The target was a putative acetyltransferase from Haloferacales, possibly a single domain of the protein.

Target sequence: MEIHEPESAAQVRAGRELTVRAWAEGYGDILSTEALSTIEEVMLDQDFEQELAEFTGTGIDNRAFVAVADDEPADSPAVVGWVTLLWDAEWTNEFVGEDEAELRACYVDPDHQGTGVGAALVETALSHVPEGCERLVLETFEAYDGGREFYEAKGFEQRGTGEIVVVGEQNPSVIYERDC

Starting minibinder: RKKRYRPRRPFNPRGDGAPTLAVLVRRLAGIILIASENVRRQAEEILADIEDYTEEELNERSVELRRFLL

Folding the sequences together gives this model.
Amino acid sequence: MEIHEPESAAQVRAGRELTVRAWAEGYGDILSTEALSTIEEVMLDQDFEQELAEFTGTGIDNRAFVAVADDEPADSPAVVGWVTLLWDAEWTNEFVGEDEAELRACYVDPDHQGTGVGAALVETALSHVPEGCERLVLETFEAYDGGREFYEAKGFEQRGTGEIVVVGEQNPSVIYERDC
Amino acid sequence: RKKRYRPRRPFNPRGDGAPTLAVLVRRLAGIILIASENVRRQAEEILADIEDYTEEELNERSVELRRFLL
């Protein structure tokens, strides 16, 4: 398994597709089928060459990485993980402080969960937090037990609560932090 | 528009497949439905001032915002 910035439009598309699958698998009891369908439409409604250019052009306010499996057949990219972080107050959630970076996305393909991909994505994000940031923070659904257990096992501690609104559906959330 | 900011993006020519205005509006509306509050607000402000943007600028703004989707 190798982790690096996206190198092709196909890798960006695969990252969006695995995000959709991870949301359907993890949040099916939290979000309606209609909300999950809308997320799929929005995530896949783009020219991925243009998205690639946005992910490969800067490290000023964000970073994005893909995890690529070594043992997959070769006729499409075997993207099994997607992680993004950001640290500009214009884009971070309101709970994110001036000296903090946000883990905005961290998704593992459902067929590769429990294989160490998620841990590797978190370590990659931690190693790329900019020097001015003291902590990595994130928000996840309160009802998503699997994600909460994962982050707690990785040394994150709950620091607060909030609300996530997706397609007009409001759900309680928890906010986690970890020192870098 | 004085708020346009592009220092992170290399200059690249765009091909003939540029999206129509209808597609760009649909994409921005989709971002509003799923994005976090700061990203949603940015998309809403763009749509509110849509007459101040060229289609090329709308496309660029839409693609920029997608970096921050969950």

All structures and outcomes here were predicted by computation, and none was measured at the bench.

The first candidate, F68M/L69N, underperformed the starting design by a wide margin in silico. At the end of the binder's third helix, F68 had rested against target N62, L86 and W91, and neighboring L69 against target M43. The candidate had no reliable pose, so losing the aromatic ring, the greasy leucine or both could have been responsible.

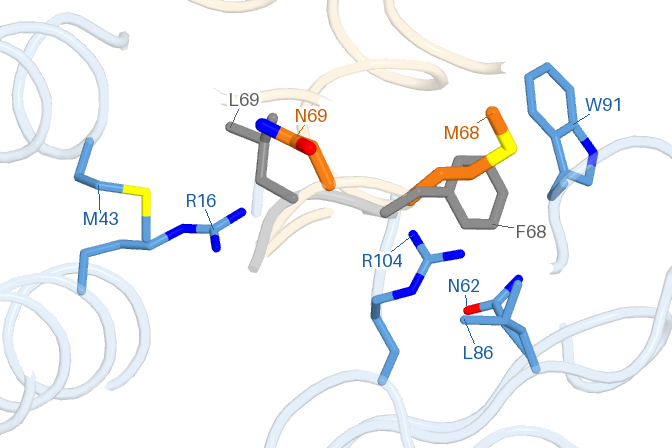
F68M/L69N laid onto the earlier pose near target M43, L86 and W91, with old side chains gray, new ones orange and target residues blue. Each close-up shows one of several predicted models, with close polar atoms joined by dashes; the text counts only contacts that most of the models share.

S62L/R66D, also in the third helix, sharply reduced predicted binding. Binder R66 had formed a salt bridge with target E51 and hydrogen bonds to the backbone of V42 and M43. The short, acidic aspartate lost these, although it kept contact with target R16 and Q46. Leucine at binder position 62 found no stable partner, and the two effects could not be separated.

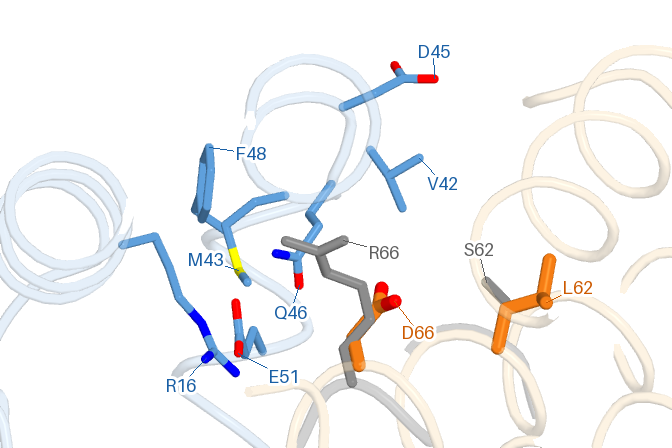
S62L/R66D with target R16, V42, M43, Q46 and E51.

The pair N59L/R67T was expected to hurt considerably. Leucine could not replace the hydrogen bond from binder N59 to target Q50. Threonine still lay against target E54 and F55, but gave up the arginine's salt bridges to E54 and D61. Either polar loss may have contributed.

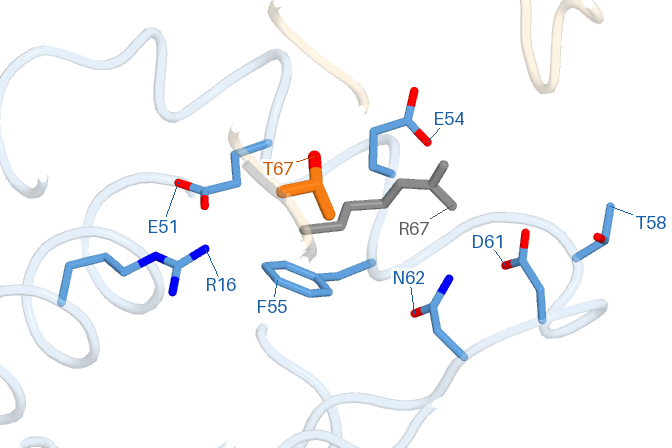
R67T with target E54, F55 and D61.

With R26M/I31R in the first helix, the binder fell far behind the start in silico. Binder R26 had paired with target D45, while I31 only grazed target V42. The mutations removed a complementary charge and put a new one near a nonpolar side chain, but without a dependable pose the cause stayed uncertain.

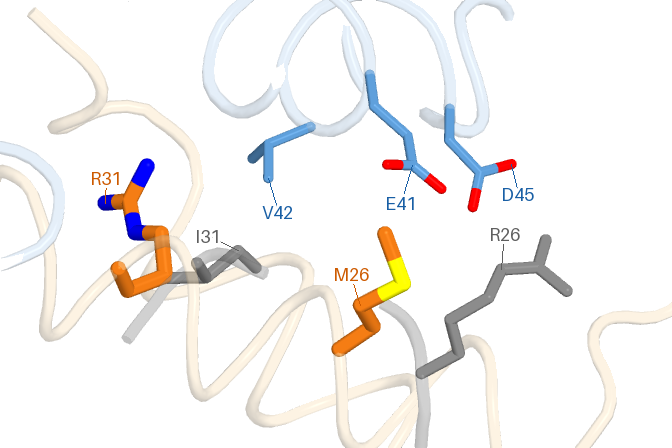
R26M/I31R with target E41, V42 and D45.

R66E/F68V left predicted binding essentially unchanged. Glutamate traded the salt bridge to target E51 for a like-charge encounter, while valine kept the packing against target L86 and W91. The backbones of binder R67 and L69 gained hydrogen bonds to target R16, perhaps in compensation. Neither R66 nor F68 appeared indispensable, but the starting design was retained.

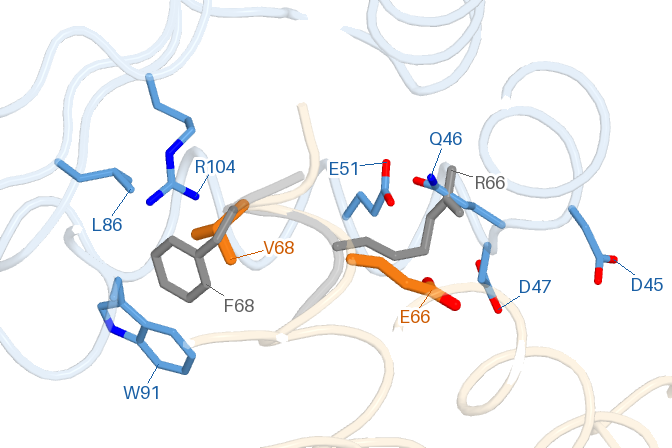
R66E/F68V with target Q46, E51, L86 and W91.

For E37A/E64P, predicted binding dropped steeply. Alanine removed a like-charge approach between the binder's second helix and target E94, and proline packed against target W91. Both looked harmless locally, but the pose moved. Proline lacks a backbone amide hydrogen and may have distorted the third helix.

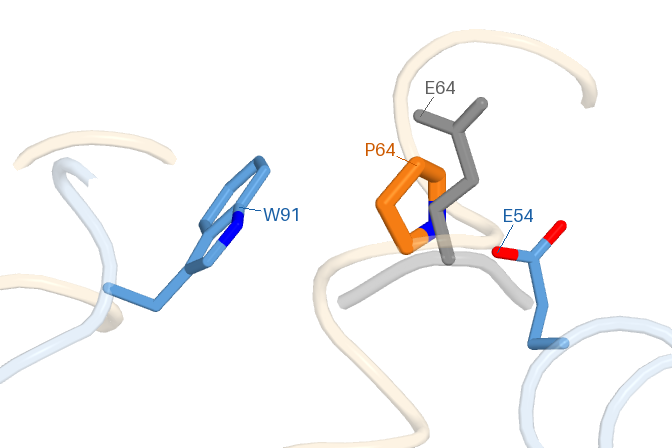
E64P with target E54 and W91.

The R66A/R67S candidate outperformed the start in silico and became the best design so far. Alanine kept the backbone hydrogen bond to target R16 and the packing on Q46, without holding a positive charge beside R16. Serine stayed against target E54 and F55, and its backbone bonded to E51. In the shifted pose, binder E64 reached target W91, and binder L70 met target R16 and T19. Both arginines' salt bridges were gone, suggesting that the fit of the smaller pair mattered more here than charge pairing.

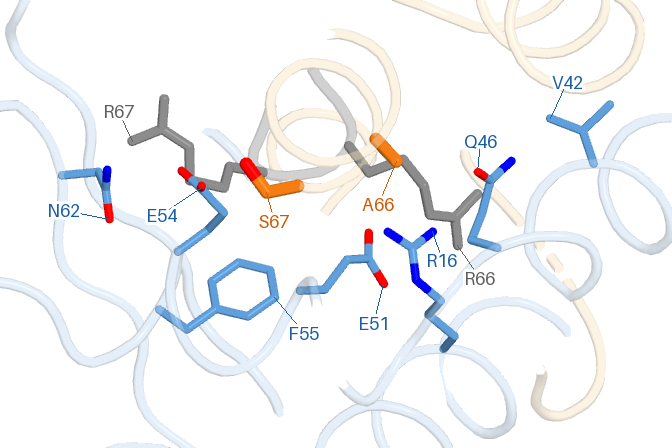
R66A/R67S with target R16, Q46, E51, E54 and F55.

Adding R1K/K3R to that design made no appreciable difference to predicted binding. Neither position in the binder's N-terminal loop had held a steady contact. The pose shifted and the new R3 formed a salt bridge with target E90, probably too exposed to contribute much. The pair was not kept.

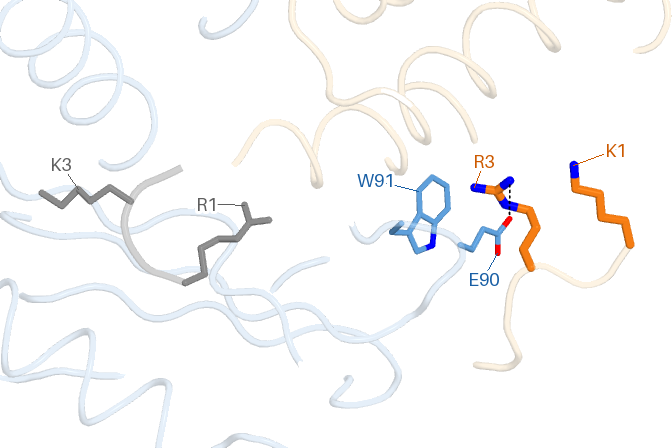
R1K/K3R with target E90 and W91, the old binder laid onto the new pose.

P10F/L69R performed far worse in silico than the best design so far. Binder P10 had no lasting target contact, whereas L69 had packed against target M43. No trustworthy pose emerged. As with L69N, a failing pair had replaced this leucine with a polar residue, hinting that M43 needed a hydrophobic partner, although neither candidate isolated the change.

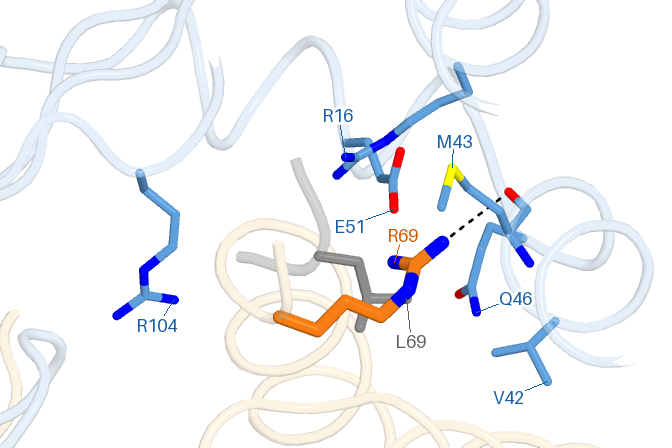
L69R with target R16, M43 and R104.

F68H/L70P improved predicted binding and was carried forward alongside R66A/R67S. Histidine preserved the phenylalanine's packing on target L86 and W91 and its backbone hydrogen bond to R104, while adding packing and a hydrogen bond with N62. A polar ring plausibly suited this partly polar site. Binder L70 had lain against target R16, T19, F55 and W82, but in the shifted pose the terminal proline settled on W23 and M43. Binder S67 also gained a hydrogen bond to target N62. The credit belonged to the two mutations together.

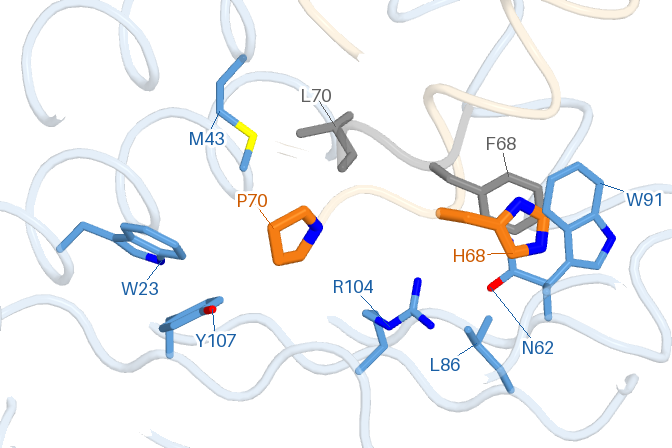
F68H/L70P with target W23, M43, N62, L86 and W91, the old binder laid onto the new pose.

On this new background, G30L/I34F was expected to hurt badly. Both mutations added bulk to the first helix. Leucine packed on target E41 and V42, where glycine had only brushed V42, and phenylalanine extended the isoleucine's contacts with target I39, V42 and M43 to V166. However, binder R26 and R27 lost their salt bridge and packing, respectively, with target D45. The larger side chains may have pushed the helix out of place.

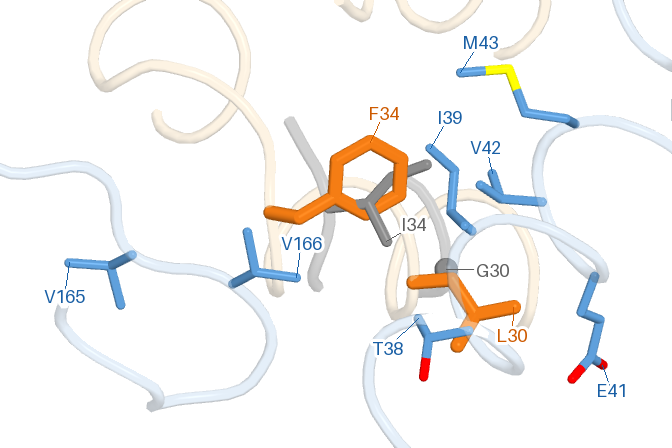
G30L/I34F with target I39, E41, V42, M43 and V166.

Predicted binding held about level with Y5W/Q42R, which was set aside. Binder position 5 stayed out of steady contact with either ring. In the second helix, arginine exchanged the glutamine's hydrogen bond to the backbone of target E90 for a salt bridge with that residue, and still packed on W91. This looked like an even trade.

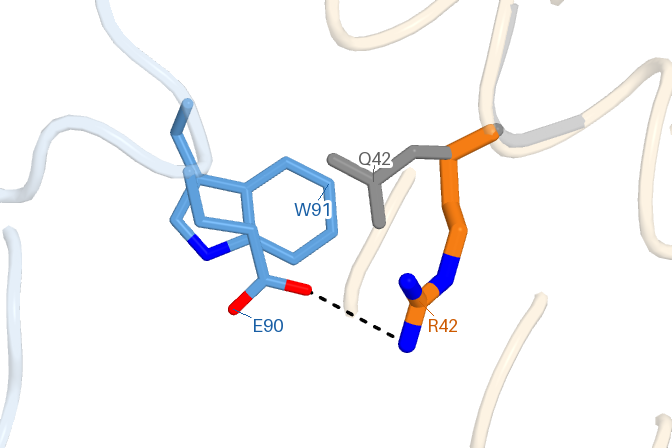
Q42R with target E90 and W91.

The I34V/S36P candidate roughly matched the best design so far in silico, without replacing it. Valine retained target I39 and V42 but no longer reached M43. In the adjoining loop, proline packed against target R104 where serine had made a hydrogen bond. A slightly smaller branched residue therefore seemed acceptable at binder position 34.

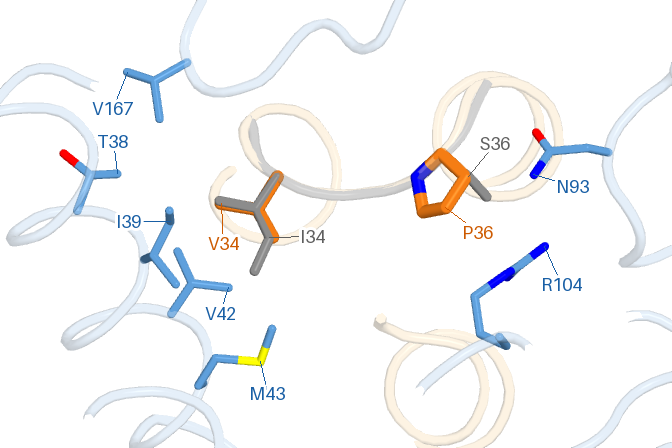
I34V/S36P with target I39, V42, M43 and R104.

I34P/P70Q brought a large reduction in predicted binding. It altered both the binder residue that had covered target I39, V42 and M43 and the one that had rested on W23 and M43. No pose was convincing. Proline may have disturbed the end of the first helix, or glutamine may have been too polar for its nonpolar site.

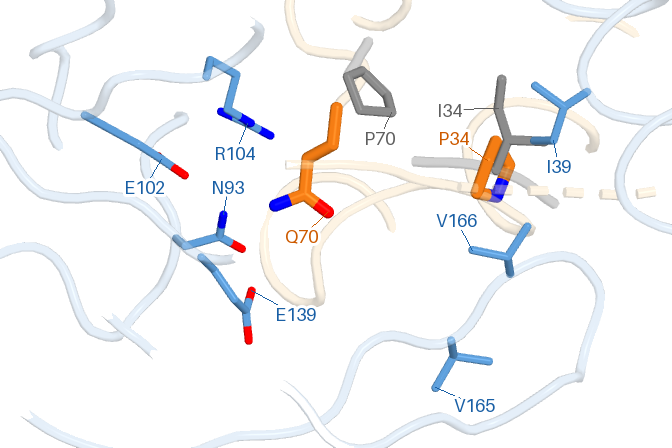
I34P/P70Q with target I39, R104, V165 and V166.

A35W/E64Y heavily underperformed in silico. Tryptophan packed on target V42, where the loop alanine had only skimmed V165. Tyrosine kept the glutamate's contact with target W91, reached E54, and formed hydrogen bonds with D61 and W91. Yet binder S36 lost its hydrogen bond to target R104, and binder H68 lost its hold on target N62. The added bulk may have displaced more useful interactions than it created.

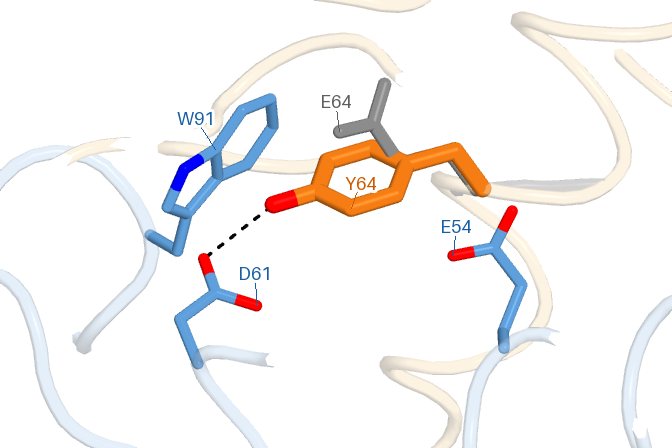
E64Y with target E54, D61 and W91.

The best design overall carried R66A/R67S/F68H/L70P. It far outperformed the start in silico and had a confidently predicted interface.

Final minibinder: RKKRYRPRRPFNPRGDGAPTLAVLVRRLAGIILIASENVRRQAEEILADIEDYTEEELNERSVELASHLP

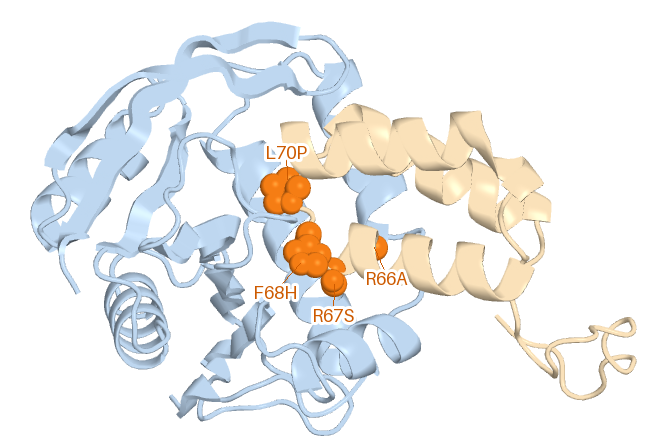
The whole final complex, with the target pale blue, the binder pale orange and side chains that differ from the start as orange spheres.

The predictions favored a compact binder C-terminus. Small residues at positions 66 and 67 lay against target Q46, E51, E54 and F55, and a hydrogen-bonding ring at 68 met target N62, L86 and W91. Nonpolar L69 and P70 covered target M43, with P70 also reaching W23. A modest branched hydrophobe at binder position 34 suited target I39 and V42, while binder V39, Q42, E64 and L65 surrounded target W91. Polar support came from binder R26, S36 and N59, paired with target D45, R104 and Q50, respectively.

Because mutations came in pairs, the warnings are tentative. The predictions argued against polar residues at binder position 69, proline at 34 or 64, and bulky additions around 30, 34, 35 and 64. On this acidic target, preserving the fit appeared more valuable than adding salt bridges.